The target was PTS fructose transporter subunit IIB from Psychromonas sp.

Target sequence: MSYKYLVYNLKDETKDHKMKKILAVTACTAGVAHTYMAAKILEKKAKERGLEIKVEKQGANGIDGRITQQDVEEASGIIFATDVGVTEMERFEGLVSVQGKVKDGIK

Starting nanobody, numbered sequentially along the chain: QVQLQESGGGLVQAGGSLRLSCAASGTLARLNLMGWYRQAPGKERELVASIFSSGSTSYADSVKGRFTISRDNAKNTVYLQMNSLKPEDTAVYYCAVLQFAFSGGLTMDDYWGQGTQVTVSS

Folding the sequences together gives this model.
């Protein structure tokens, strides 16, 4: 049996669930509460539509819910709800994105 | 505002094929999800297939291997190729768009077409 068949084994179990995944980053100078509020609203809106979402919160206390390389590889796009520059922004190069401010994410 | 124009429905014999199209007019945000839902008489509306602007797709189990969703981002148009049709596929098929926009706030806006009838005779 060739190693070619072993390589073929990995692909299908991840497509349906992971291809619906959306990422988001919230980052704010106004305080940790605004980044968490925006994250909760994003999660609620995605859940209402049957979408999986992972939200990374960046603030004075560091990063909560860090987006991994695997998350990026599985994602269909990313939402930036940010008032400041995003830490390690290069992770998201190539993803389809939309951009707005934290206050826009709270509404 | 986004308006949706569906086409391609009709009557077909079992085993046949149809291709549905749906063009979105107006401005569509870069991150969006287009797709097809269907509702048969006496049943709840169900997702058939969807496709993100990134190209990522999802299918209902009942149509996997028979239906193919695709899109042309330049035309903001989504297509559903339906092969090996069965009487159980008879339904009104609705085009839908979900977009992720920042306009006065973050919105996840839903838009729906009027529906197109697909009837598969035995």
């Amino acid at each position: 049996m060739s190693y070619k068949y072993l390589v073929y084994n990995l692909k299908d179990e991840t497509k349906d669930h992971k291809m619906k995944k959306i990422l988001a980053v919230t980052a704010c100078t106004a305080g940790v509460a605004h980044t968490y509020m925006a994250a909760k609203i994003l999660e609620k809106k995605a859940k209402e539509r049957g979408l999986e979402i992972k939200v990374e919160k960046q603030g004075a206390n560091g990063i909560d819910g860090r987006i991994t390389q695997q998350d990026v590889e599985e994602a269909s796009g990313i939402i930036f709800a940010t008032d400041v520059g995003v830490t390690e922004m290069e992770r998201f190069e190539g993803l389809v994105s939309v951009q707005g401010k934290v206050k826009d994410g709270i509404k | 505002q986004v308006q949706l124009q569906e086409s391609g429905g009709g009557l077909v014999q079992a085993g046949g094929s149809l291709r549905l199209s749906c063009a979105a007019s107006g401005t569509l945000a870069r991150l969006n999800l287009m797709g097809w839902y269907r509702q048969a008489p006496g049943k709840e509306r169900e997702l058939v297939a969807s496709i993100f602007s990134s190209g990522s797709t999802s299918y209902a189990d009942s149509v996997k291997g028979r239906f193919t969703i695709s899109r042309d981002n330049a035309k903001n148009t989504v297509y559903l190729q339906m092969n090996s049709l069965k009487p159980e596929d008879t339904a009104v098929y609705y085009c839908a768009v979900l977009q992720f926009a920042f306009s006065g706030g973050l919105t996840m806006d839903d838009y729906w077409g009027q529906g197109t009838q697909v009837t598969v005779s035995s």

Every structure and binding outcome here was predicted, and nothing was measured.

## Design 1

Against the starting reference, F52L+F102L lost heavily on predicted affinity. In the binder's CDR2, Phe52 had rested on target Lys20, Ile22 and Ser76, while CDR3's Phe102 covered target Ile79, Val98 to Gly100 and Asp104. The variant could not be placed reliably. Leucine may be too small to replace one or both rings.

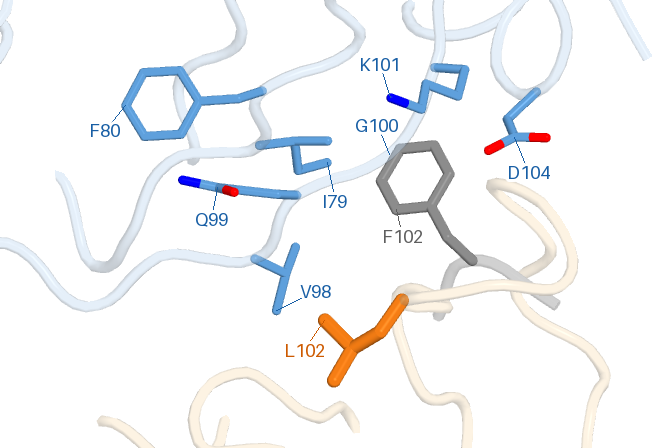
F102L near target Ile79, Val98 and Asp104, with the old side chain gray, the new one orange and target residues blue. The close-ups each come from a single predicted structure, whose polar contacts are dashed; the description keeps to bonds found in a majority of the models.

## Design 2

Think of S56F+M108D as a large downgrade to predicted binding. Binder Ser56 had hydrogen-bonded to target Ser76, and Met108 had lain along the target helix at Lys45, Ala46 and Arg49. No dependable pose emerged. Phenylalanine lacks serine's hydroxyl, and aspartate, despite the positive charges nearby, probably could not replace methionine's long nonpolar surface.

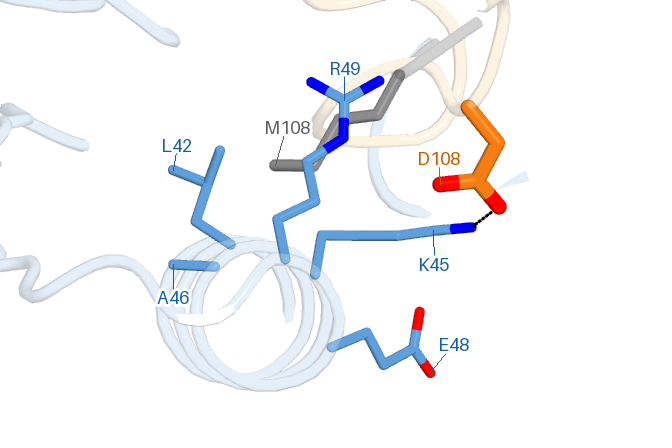
M108D beside target Lys45, Ala46 and Arg49.

## Design 3

S53Q+S54T left the binder's modelled hold looser than the reference's. Gln53 gained a hydrogen bond to the backbone of target Ser76, but Thr54 lost the one Ser54 had made there. Binder Ser56 and Leu98 gained packing, while Leu31 left target Val96. The contacts gave no clear reason for the net loss.

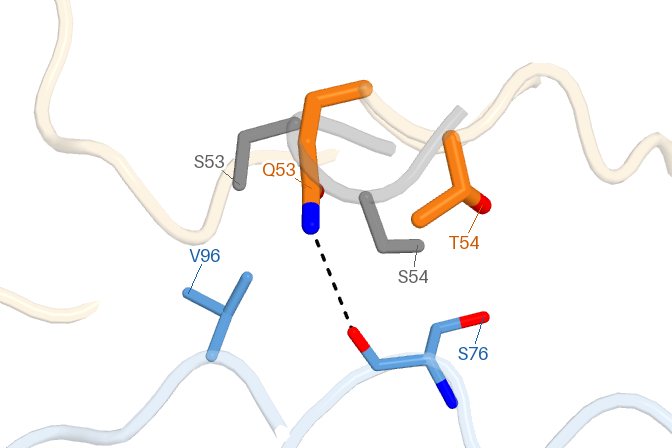
S53Q+S54T beside target Ser76 and Val96.

## Design 4

G105D+L106P fell far below the reference on predicted affinity. Binder Leu106 had leaned on target Leu42 and hydrogen-bonded through its backbone to Lys45 and Asp104. The variant's placement was uncertain. Proline has no backbone NH to donate, and the new aspartate might have repelled target Asp104, so either could have contributed.

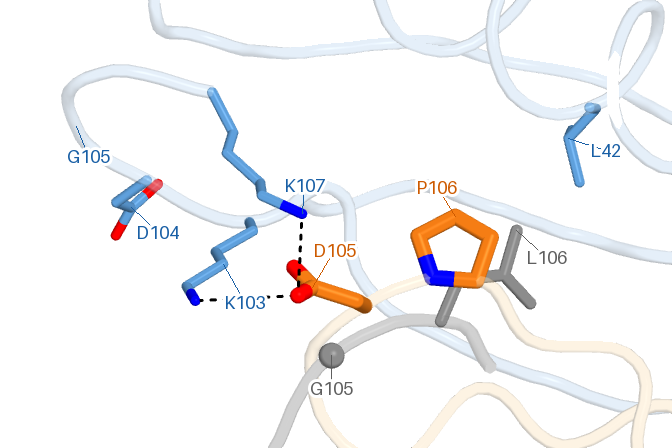
G105D+L106P near target Leu42, Asp104 and Lys107.

## Design 5

F52Y+S56V amounted to a downgrade in predicted binding. No trustworthy pose was found, leaving the new contacts unknown. Tyrosine added a hydroxyl to a ring that had sat against target Ile22, and valine removed the hydroxyl bonded to target Ser76. Either exchange might have put the wrong polarity against the target.

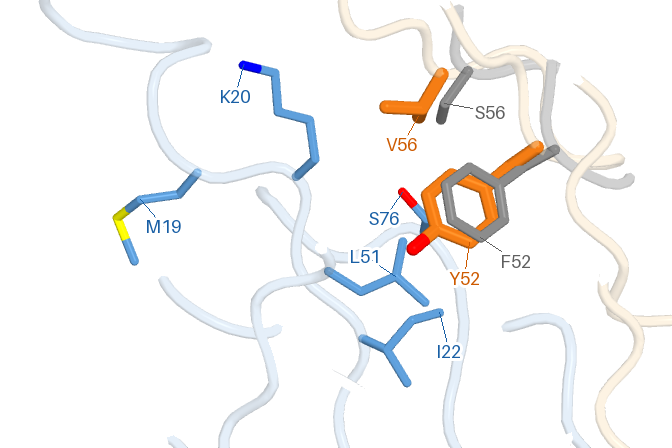
F52Y+S56V near target Lys20, Ile22 and Ser76.

## Design 6

R30N+G105Y tightened the modelled hold and became the reference. In CDR1, Arg30 had only brushed the target, whereas Asn30 hydrogen-bonded to the backbone of target Ser97. Tyr105 lay against target Asp104 and Lys107, which glycine had grazed. Binder Leu106 gained target Ile79, Ile106 and a backbone bond with Lys107, although other CDR3 contacts lapsed. Neither mutation could be credited alone.

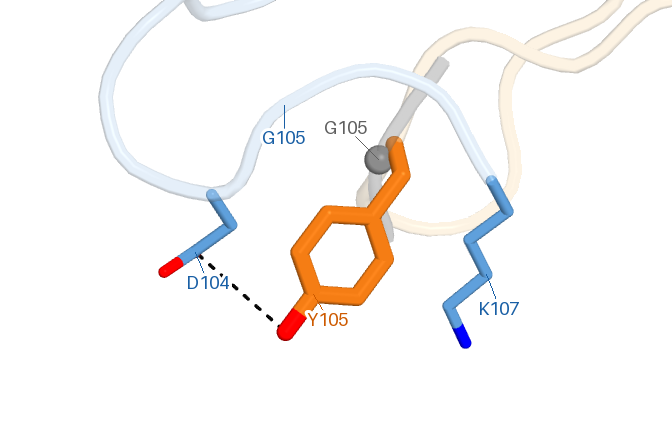
G105Y beside target Asp104 and Lys107.

## Design 7

Against the new reference, S54Y+L106I lost badly on predicted affinity, and its pose was unresolved. Tyrosine may have crowded the spot where binder Ser54 met target Ser76 and Val96. Isoleucine branches closer to the backbone than leucine and may have fitted poorly against target Ile79 and Ile106.

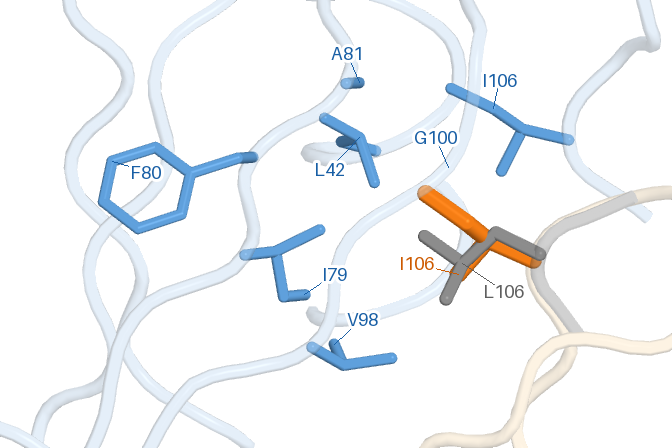
L106I near target Leu42, Ile79 and Ile106.

## Design 8

Count L33Y+S56A as a major downgrade to predicted binding. Binder Leu33 had skimmed target Leu6 and Leu51, but Tyr33 found no lasting partner. Ala56 touched target Lys20 and gave up the hydrogen bond to Ser76. The binder also moved, perhaps because of the added bulk or the missing bond.

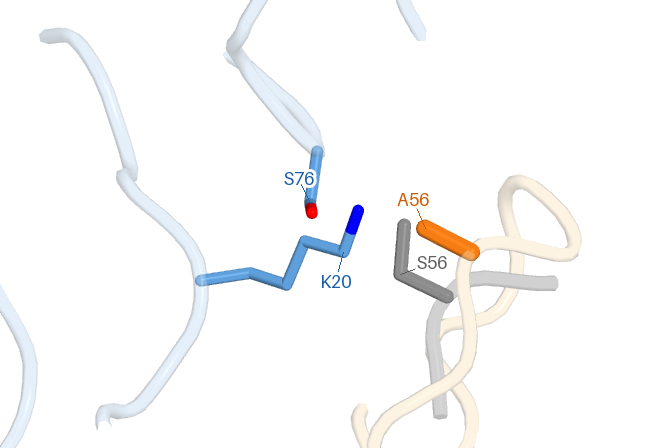
S56A beside target Lys20 and Ser76.

## Design 9

F52M+S54T left the modelled hold much looser, with no reliable placement. Flexible methionine replaced the flat ring against target Ile22 and Ser76, and threonine added a methyl group next to the Ser76 backbone. S54T had also featured in design 3, but its own cost was never isolated.

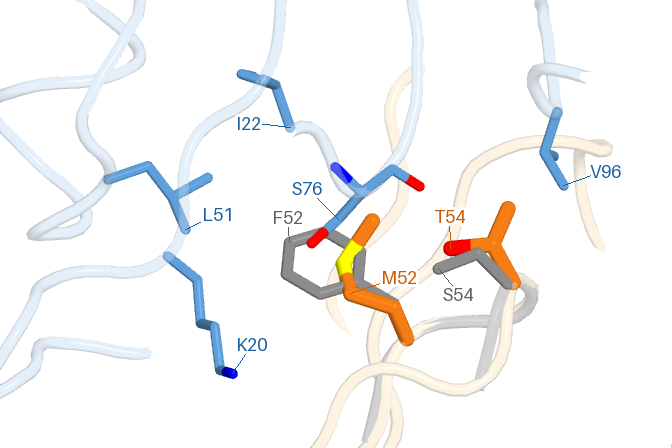
F52M+S54T laid onto the earlier design's pose, near target Ile22, Ser76 and Val96.

## Design 10

F100I beat the reference on predicted affinity and was carried forward. Binder Phe100 had touched target Ile22 and Ile79, while Ile100 kept only Ile79. Binder Phe102 gained target Ile79, Ala81 and Asp104, although Leu31 and Leu106 lost some packing. The smaller hydrophobic side chain probably let Phe102 settle more fully onto the target's strands.

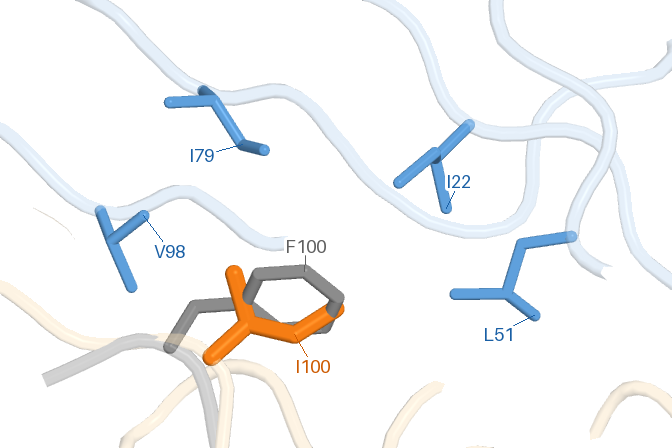
F100I near target Ile22 and Ile79.

## Design 11

S54G+Y59L was roughly neutral for predicted binding and was not kept. Gly54 lost serine's hydrogen bond to the target Ser76 backbone and only grazed Val96. Binder position 59 made no persistent contact with either side chain. The Ser54 bond therefore looked dispensable.

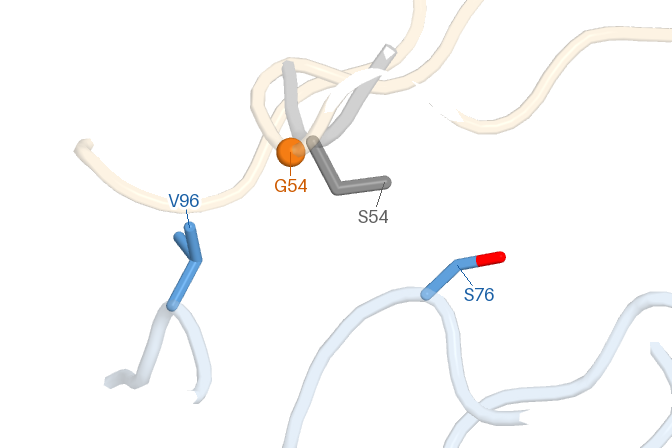
S54G beside target Ser76 and Val96.

## Design 12

L33V left the modelled hold about as it was, so the reference stood. Binder Leu33 had made only glancing contact with target Leu51, and Val33 had no regular partner. Shortening such a peripheral side chain apparently cost little.

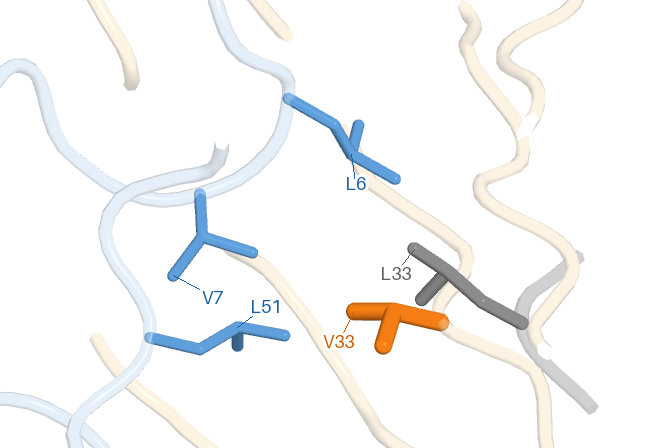
L33V near target Leu6 and Leu51.

## Design 13

Y105G+D110Q won on predicted affinity and became the reference. Binder Asp110, originally salt-bridged to target Arg49, by now hardly reached it, and neutral Gln110 instead lay against target Tyr5. Restoring binder Gly105 surrendered the packing against target Asp104 and Lys107. Tyr105 was evidently not essential, though the two mutations' effects were not separated.

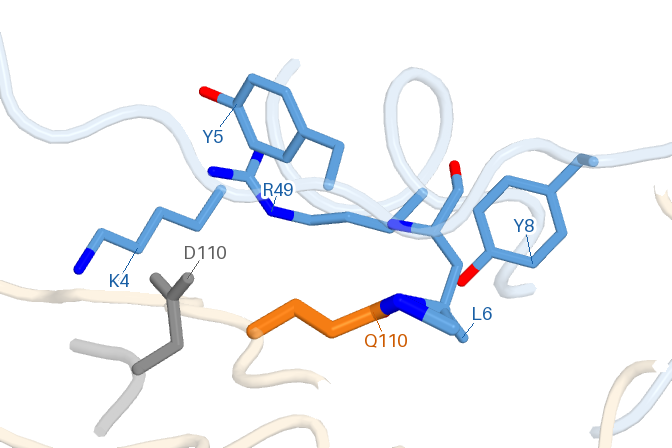
D110Q near target Tyr5 and Arg49.

## Design 14

Think of S54G, this time alone, as a neutral mutation for predicted binding. Binder Gly54 gave up both the hydrogen bond and the packing at target Ser76, only brushing Val96. This supported the view that the serine side chain added little overall. The reference was unchanged.

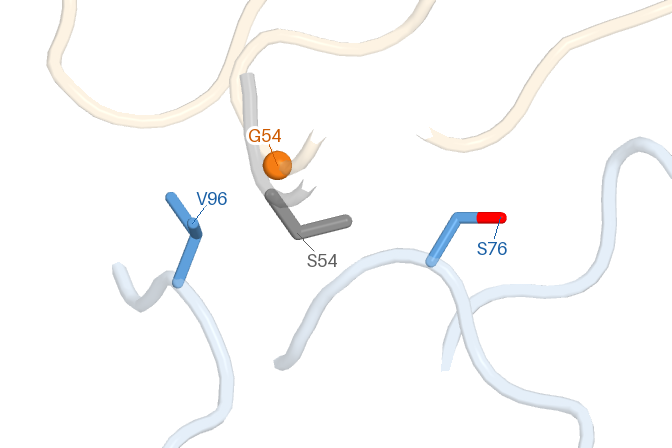
S54G near target Ser76 and Val96.

## Design 15

S54L+G104L loosened the modelled hold considerably. Binder Leu54 traded target Ser76 for Val96, while Leu104, like the glycine before it, scarcely met target Lys107. The binder changed position, losing Asn30's bond to target Ser97 and Gln110's contact with Tyr5. Since glycine was tolerated at 54, added bulk at either position seemed a likelier cause than the lost serine.

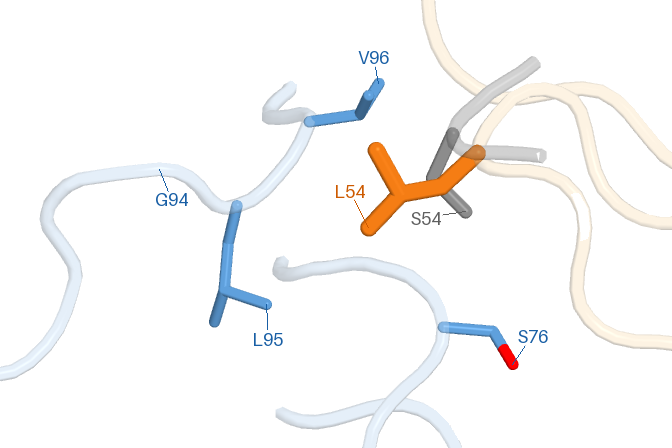
S54L beside target Ser76 and Val96.

## Design 16

F102E+M108S lost by a wide margin on predicted affinity and yielded no credible pose. Glutamate brought a negative charge where binder Phe102 had covered target Ile79, Ala81 and Val98, close to acidic Asp104. Serine was probably too short to replace Met108 along target Lys45, Ala46 and Arg49.

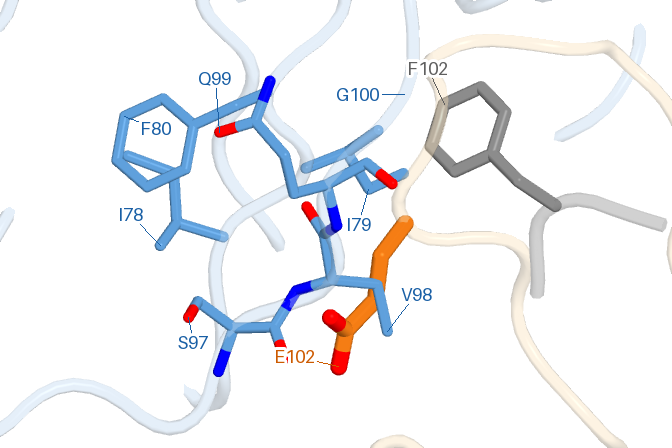
F102E laid onto the earlier design's pose, near target Ile79, Val98 and Gly100.

## Design 17

L33V+G35D was an upgrade to predicted binding and was kept. Binder Gly35 had lacked a stable contact, whereas Asp35 formed a salt bridge with target Lys20. In an altered pose, binder Ser50 also met Lys20 and Val33 grazed it, while Ser54's packing against target Ser76 and Gln110's against Tyr5 disappeared. L33V alone had been neutral on an earlier reference, pointing to the new charge pair as the likely source of the gain.

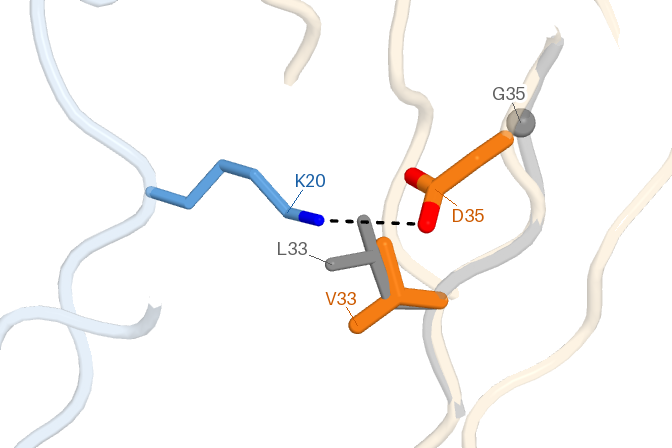
L33V+G35D beside target Lys20, with the old binder laid onto the new pose.

## What the predictions favored

Design 17 was the best overall, with a confidently modelled interface and far better predicted binding than the start. It carried R30N+L33V+G35D+F100I+D110Q.

Final sequence: QVQLQESGGGLVQAGGSLRLSCAASGTLANLNVMDWYRQAPGKERELVASIFSSGSTSYADSVKGRFTISRDNAKNTVYLQMNSLKPEDTAVYYCAVLQIAFSGGLTMDQYWGQGTQVTVSS

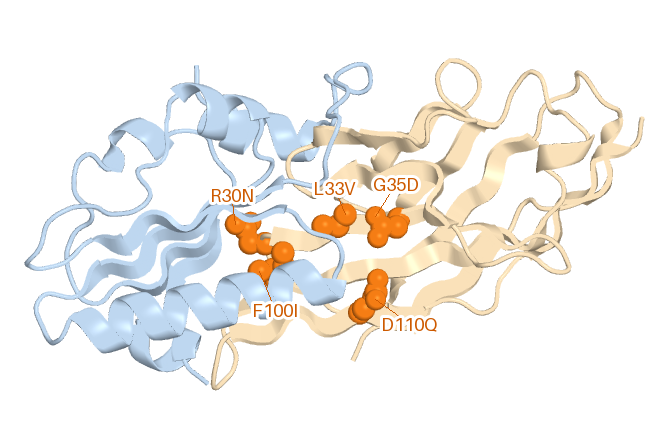
The final complex, with the target pale blue, the binder pale orange and side chains that differ from the start as orange spheres.

The predictions favored a hydrophobic CDR3: aromatic Phe102 over target Ile79 to Ala81 and Val98 to Gly100, compact Ile100 against Ile79, Leu106 against Leu42 and Ile79 with its backbone free to hydrogen-bond, and long Met108 along Lys45, Ala46 and Arg49. Binder Leu31 and Leu98 added packing at target Val96 and Leu51, respectively.

Around these, the favored design had aromatic Phe52 against target Lys20, Ile22 and Ser76, and specific polar partners: acidic Asp35 for Lys20, Asn30 for the Ser97 backbone and the Ser56 hydroxyl for Ser76. Serine or glycine suited binder position 54, and position 110 did not need a charge.

The predictions argued against enlarging binder residue 54, replacing Phe52, Ser56, Phe102 or Leu106, or putting a short polar residue at 108. Each was tried only alongside another mutation, so these warnings are less certain than the isolated gain from F100I.